Reading a nanobody interface on a fish chemokine

A phenylalanine on one of the target's strands offers a binder both an aromatic ring to lean against and a backbone to pair with. It lies in a site formed largely by strands and a helix of C-X-C motif chemokine 11-like protein from Cyprinidae, the carp family. All structures and binding outcomes here come from a model, and none is an experimental measurement.

Target sequence: MEVEGQNKFHKGRCLCADKGVDVVLPKNIEKFEIIPPSPSCGKQEIIVTLKSTERKCLNPESKFTQNFIKRALEKI

Starting nanobody sequence: QVQLVESGGGLVQAGGSLRLSCAASRRLDSFNIMAWFRQAPGKEREFVAKILIIFDSTTYGDSVKGRFTISRDKGKNTVYLQMDSLKPEDTAVYYCAALLGGIVSVSNNEADYWGQGTQVTVSS

The two are predicted to dock like this:
């Protein structure tokens, strides 16, 4: 029996396991990616790559994240 | 690829209003930024307005702040520029520009796509 009705599907394919961190040191950030909600992941994701090559998810709702993204894209 | 098509330009008297539209060939959520620029003959291209799609936050050039409003229609792939209190100095070709989503370096960013432009002429 495999029921599965609903749980045959895996959880969404989000890259971030949780909301992400509220803050990182901005001078450590080398690049970022803004990934909109999609059928595979219903939440907004923002992922930064640090100069150390570590990747972290940022909380899209934090004040740090919003200010960082606004400033980083100011130079368009 | 992405296409941006501007419309709504034309001739208008000083003090008047125009609304420009920019239709994108993709959902607006696939962009990081949509923006308007303008270029008058013999001058360098000038930033007019931008909208950061994820937060719906807007930024304006100093020469248009308070008179122009950038917005988007969440049900369409369209960004608008409402231009009020127009002056002859606003005469220019207006371009829609976009930065596509994906990885962005914090040290270098330029718009990825540009429209063909629409002429706005403000007579005195």

Numbering runs sequentially along each chain, without an antibody scheme, and mutations always refer to the binder. That phenylalanine is the target's Phe32, and the binder's Val104, in the CDR3 loop, pairs backbones with it. CDR1 and CDR2 meet the target's helix around Ile69 and Leu73.

We begin with G102W in CDR3, where the glycine only grazes the target's Phe32, Glu33 and Ile34. The mutation is predicted to be strongly deleterious. No reliable pose emerges, perhaps because there is little room for a ring so near the paired backbones.

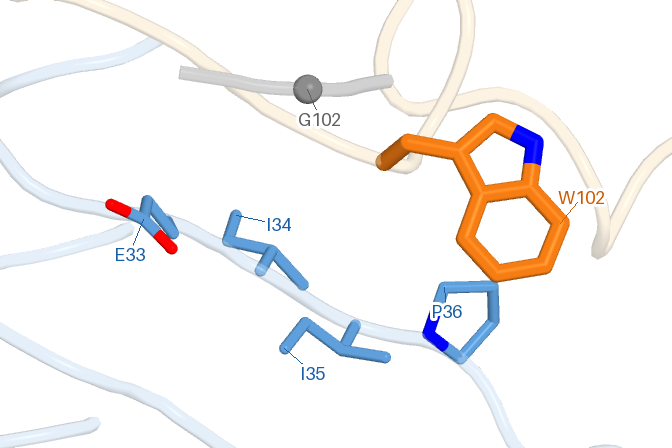
G102W beside target Glu33, Ile34 and Pro36, with the old residue gray, the new one orange and the target blue. The close-ups each come from a single predicted structure, whose polar contacts are dashed; only those that persist from model to model count as bonds in the text.

Next, S57N in CDR2 accompanies I103D in CDR3. The serine brushes the target's Lys70, and the isoleucine rests against its Lys31 and Glu33. The prediction is strongly deleterious, and the complex cannot be placed with confidence. A short acidic side chain near Glu33 may be unwelcome, but either mutation could be responsible.

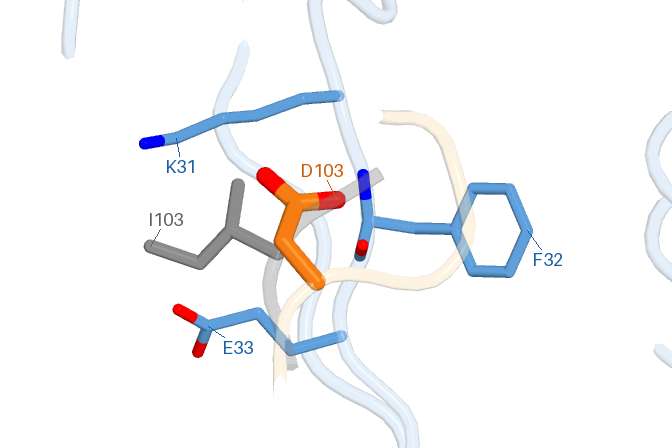
I103D with target Lys31, Phe32 and Glu33.

L52F and F55T both alter CDR2. Leu52 lies against the target's Ile69, Lys70 and Leu73, and Phe55 against Gln66, Ile69 and Lys70. Together they are predicted to be highly deleterious, leaving no dependable pose. Enlarging one side chain while shrinking the other plausibly spoils the fit to the helix.

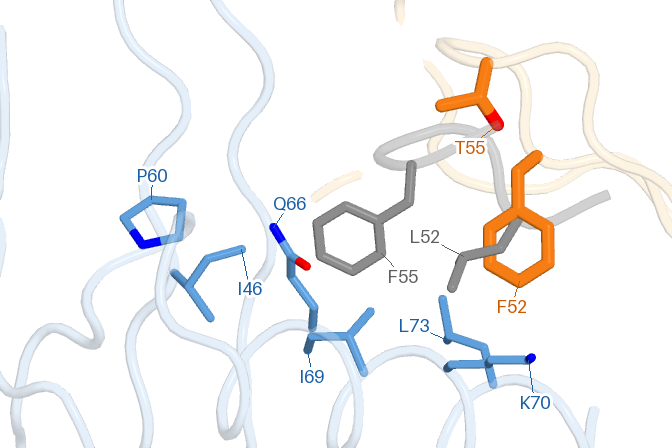
L52F and F55T around target Gln66, Ile69, Lys70 and Leu73.

G102Y puts tyrosine in place of the glycine that skims target residues 32 to 34. This is predicted to be deleterious. The placement is again uncertain, consistent with limited space for an aromatic side chain.

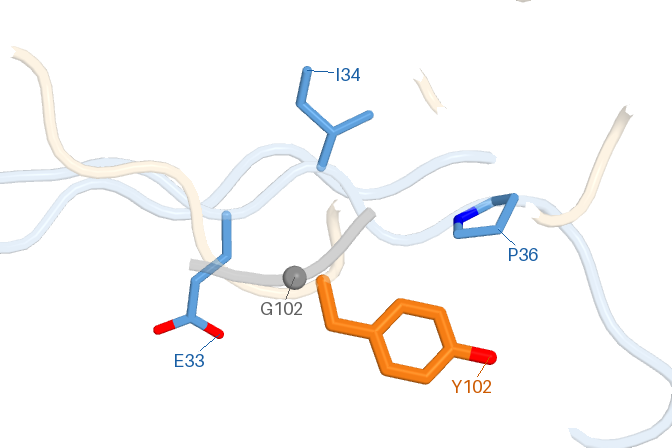
G102Y near target Glu33, Ile34 and Pro36.

S105G and V106A trim CDR3. Ser105 hardly meets the target's Glu30 and Lys31, whereas Val106 nestles among Ile29, Glu30, Phe32 and Phe68 and shares a backbone hydrogen bond with Glu30. The pair is predicted to be deleterious, with no trustworthy pose. Lost hydrophobic filling or a floppier loop could explain it.

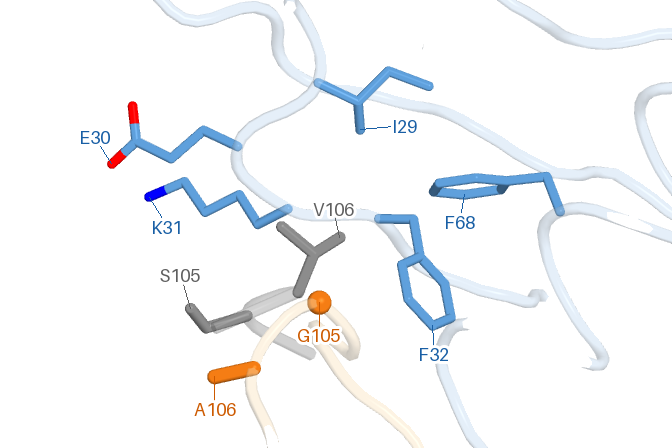
S105G and V106A laid onto the earlier pose, by target Ile29, Glu30, Phe32 and Phe68.

I103W enlarges the side chain lying across the target's Lys31 and Glu33. The predicted effect is neutral, so the starting design stays. Tryptophan extends the contact to target Phe32, Ile47 and Val48 and hydrogen-bonds to Glu33. There is evidently room here, but the contacts do not explain why they bring no gain.

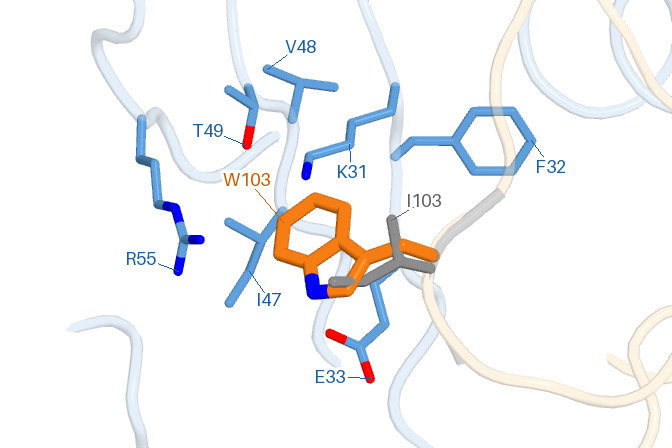
I103W among target Lys31, Phe32, Glu33, Ile47 and Val48.

F55L and I103E replace the ring on the target's Gln66, Ile69 and Lys70 and the isoleucine on its Lys31 and Glu33. This variant is predicted to be beneficial and becomes the best design so far. Glu103 lies along Lys31 and hydrogen-bonds to target Thr49, while Leu55 merely brushes target Gln44. Nearby, binder Ile54 trades target Ile46 for Pro36, and binder Lys50 and Leu52 lose some packing. Glutamate's reach and charge may suit the lysine, though its effect is not isolated.

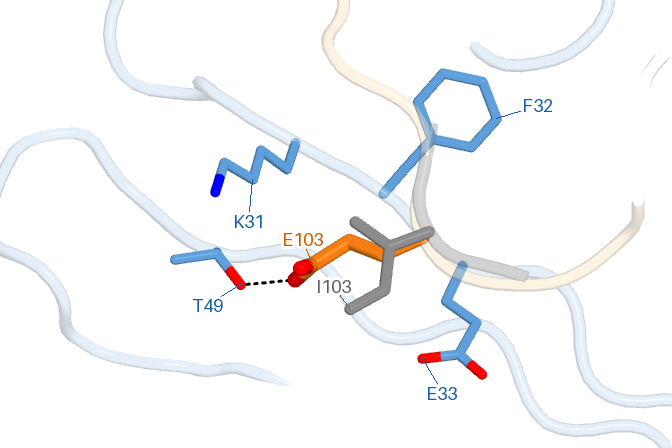
I103E with target Lys31, Glu33 and Thr49.

On that background, I33V shortens a CDR1 residue touching the target's Leu73 and Ile76. It is predicted to be beneficial and is carried forward. Valine keeps Leu73 but lets go of Ile76. A smaller hydrophobic group may seat more easily, although the contacts alone do not account for the gain.

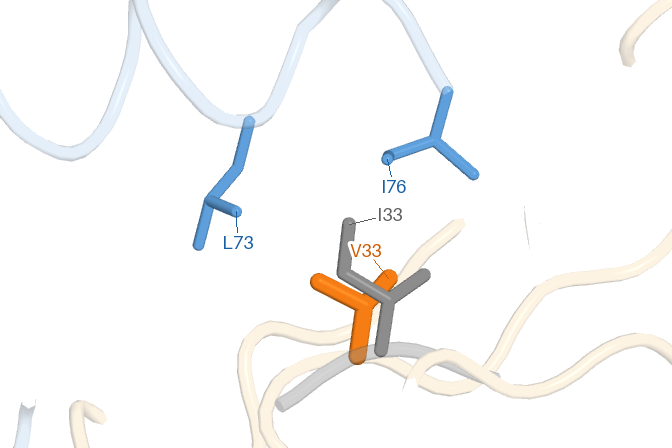
I33V beside target Leu73 and Ile76.

L55F restores the CDR2 phenylalanine, and N109V changes CDR3. In the best design so far, Leu55 rests on the target's Ile69, and Asn109 only grazes Lys75 and Ile76. The combination is predicted to be beneficial, and both mutations are kept. Phe55 regains target Gln66 and Lys70, while Val109 settles against Leu73, Lys75 and Ile76. The binder's Val33, Leu52 and Ile54 also recover contacts. Better hydrophobic coverage along the helix is a likely reason, with the credit undivided.

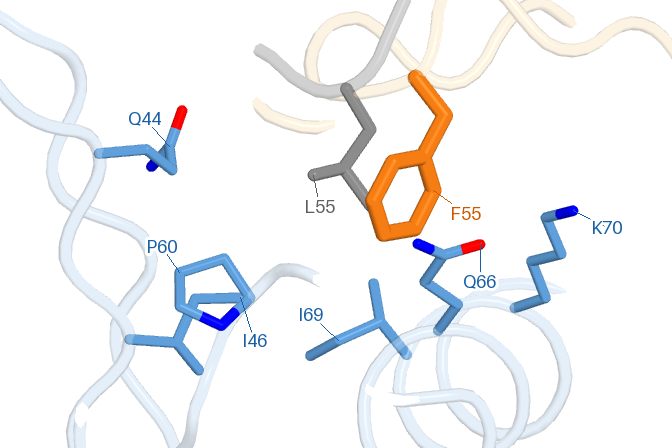
L55F near target Gln66, Ile69 and Lys70.

F55P and G102P put proline in place of the ring on the target's helix and the glycine skirting its strand. The outcome is predicted to be strongly deleterious. Pro102 gains a backbone hydrogen bond with target Ile34, but Pro55 leaves the helix and just brushes Gln44. Binder Ile54 and Val106 lose target Ile46 and Ile29, respectively. Lost packing and stiffened loops may outweigh the new bond.

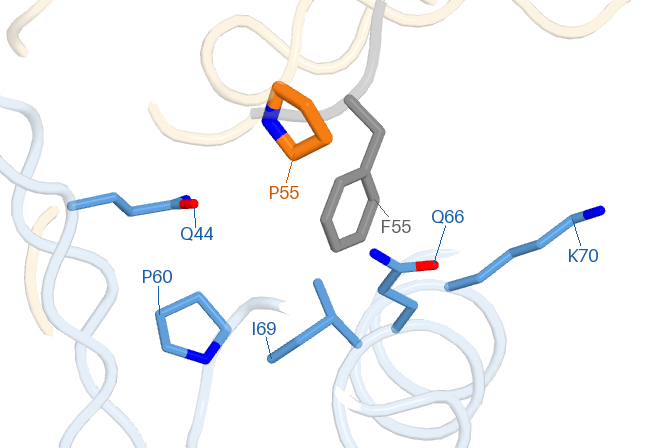
F55P with target Gln44, Gln66, Ile69 and Lys70.

N32H in CDR1 comes with E103S. The asparagine lightly touches the target's Ile34 and Leu73, while Glu103 now forms a salt bridge with Lys31, despite the like charge of target Glu33 nearby. This variant is predicted to be markedly deleterious. His32 presses against Ile34 and Leu73, but serine makes only faint contact, and binder Ile54 loses target Gln44 and Ile46. The missing salt bridge is one suspect, and crowding by histidine is another.

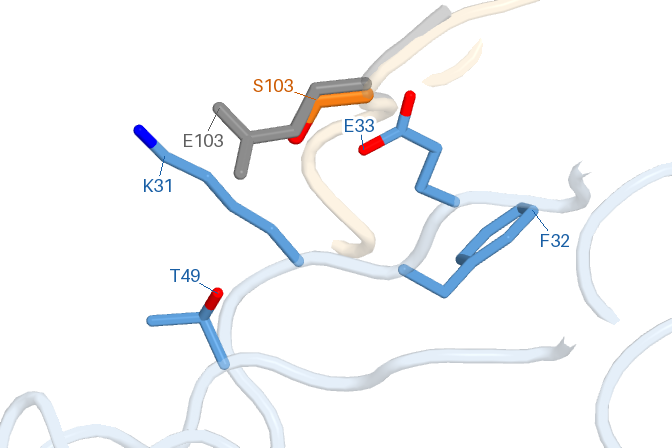
E103S near target Lys31, Phe32, Glu33 and Thr49.

S30D changes a CDR1 serine with no lasting target contact. It is predicted to be neutral and is not kept. Aspartate also stays clear of the target, which probably explains the indifference.

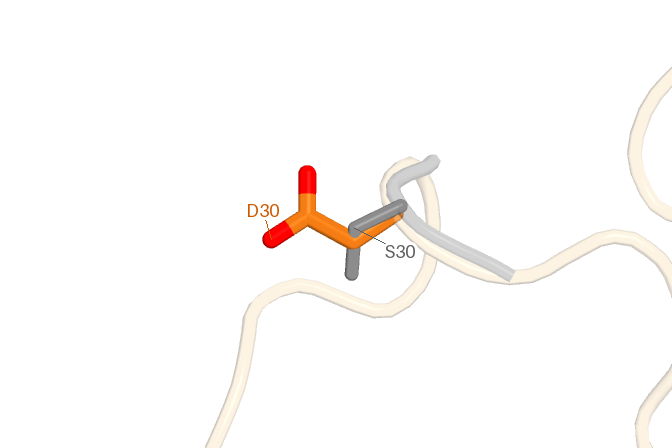
S30D, with no target residue close enough to draw.

E103H and V106Q replace the partner of the target's Lys31 and the valine tucked among its Ile29, Phe32 and Phe68, whose backbone bonds to Glu30 and Lys75. A strongly deleterious effect is predicted, and no convincing pose remains. Removing a charge pair and putting an amide into a hydrophobic hollow could each do harm.

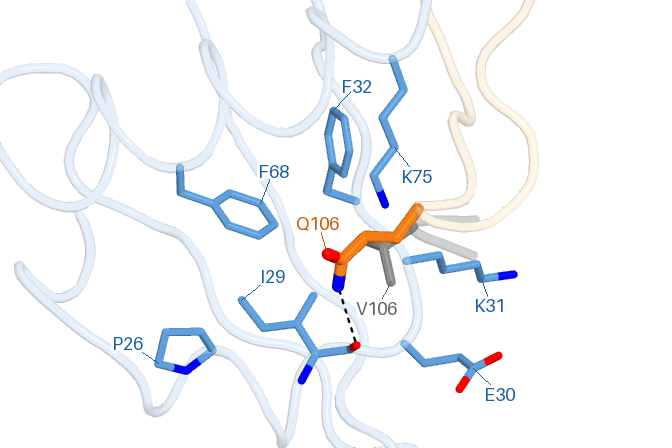
V106Q among target Ile29, Glu30, Phe32, Phe68 and Lys75.

G102L gives an aliphatic side chain to the position bordering target Phe32, Glu33 and Ile34. It is predicted to be strongly deleterious. Leucine scarcely reaches Glu33, and binder Ile54 loses target Ile46, although small contacts appear elsewhere. Together with the aromatic variants, this suggests that the loop needs glycine's small size or its backbone freedom.

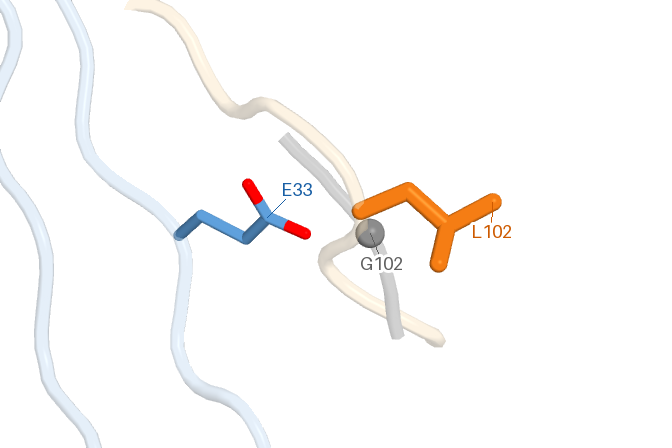
G102L next to target Glu33.

V33T in CDR1 is paired with L99I in CDR3. Both old residues touch the target's Ile76, and the valine also touches Leu73. Conservative as they look, they are predicted to be highly deleterious together. Both keep Ile76, but Thr33 loses Leu73, and binder Val109 loses Lys75 and Ile76. A hydroxyl or a shifted branch may unsettle this hydrophobic cluster.

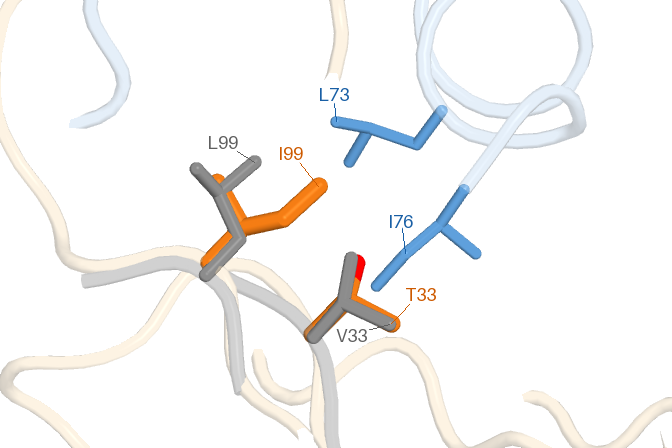
V33T and L99I with target Leu73 and Ile76.

K50P replaces the CDR2 lysine that hydrogen-bonds to the backbone of the target's Leu73 and Glu74. The mutation is predicted to be deleterious. Proline makes no stable contact and the pose shifts, taking binder Leu52 off the helix and bringing binder Phe47 and Trp114 against target Glu74 and Ile76. The lysine probably fixes the orientation by capping the end of the helix, though proline may also distort the binder.

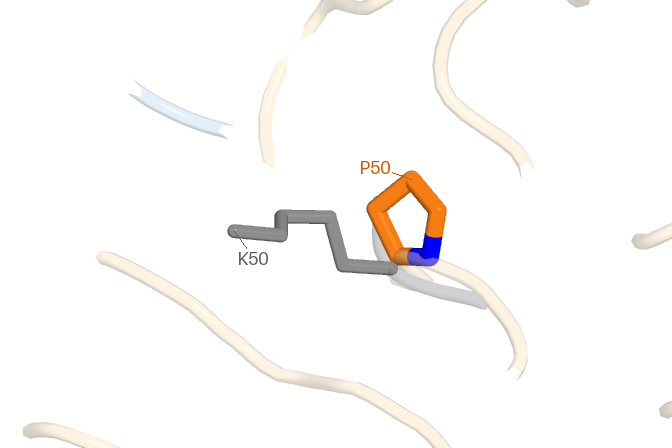
K50P, with the old binder laid onto the new pose and no target residue near enough to draw.

D29E in CDR1 and S57H in CDR2 replace residues that just brush the target's Pro36 and Lys70, respectively. The pair is predicted to be neutral and is left behind. Glu29 stays marginal, while His57 now leans on Lys70, a peripheral contact that seems to add little.

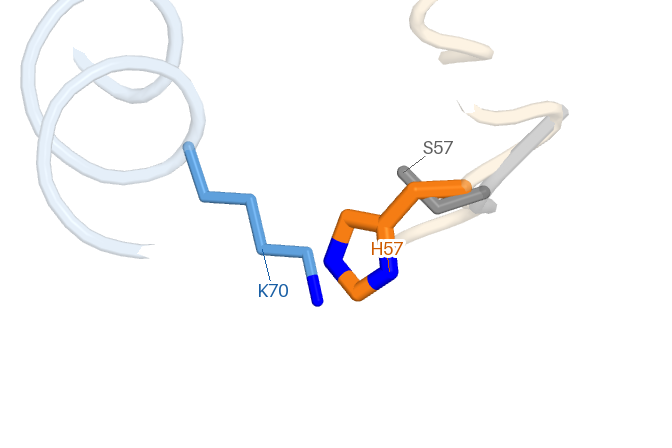
S57H beside target Lys70.

The best design overall carries I33V, I103E and N109V, with Phe55 restored. It is predicted to be much better than the start, and its interface is modelled with confidence.

Final nanobody sequence: QVQLVESGGGLVQAGGSLRLSCAASRRLDSFNVMAWFRQAPGKEREFVAKILIIFDSTTYGDSVKGRFTISRDKGKNTVYLQMDSLKPEDTAVYYCAALLGGEVSVSNVEADYWGQGTQVTVSS

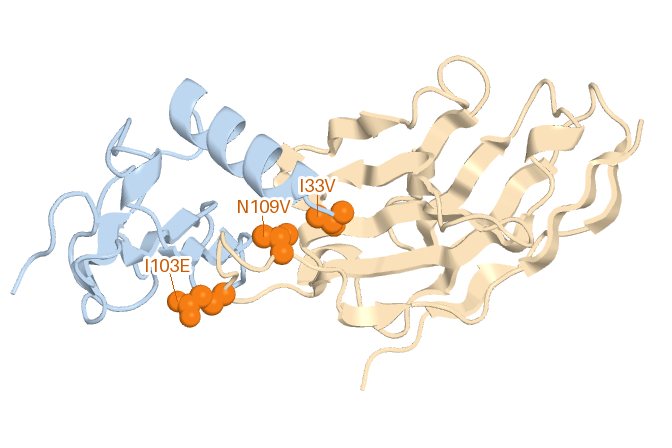
The final complex, with the target pale blue, the binder pale orange and side chains that differ from the start as orange spheres.

Along the target's strand, the predictions favor a CDR3 that pairs backbones through Val104 and Val106, with Val106 filling the hollow by target Ile29, Phe32 and Phe68. They favor glycine at binder position 102 and glutamate at 103, facing target Lys31, although glutamate's contribution is inferred from paired mutations.

Along the helix, they favor compact hydrophobic residues at binder positions 33, 99 and 109 around target Leu73 and Ile76, and Lys50 bonding to the backbone of Leu73 and Glu74. Binder Leu52 and Phe55 cover the helix face, with leucine also workable at 55, while Ile54 reaches target Ile34 and Ile46.

The predictions argue against bulk at 102 and proline at 50, and less directly against small side chains at 55 or 106 and polar ones at 33 or 106. Extra contacts alone, whether from tryptophan at 103 or histidine at 57, bring no predicted gain.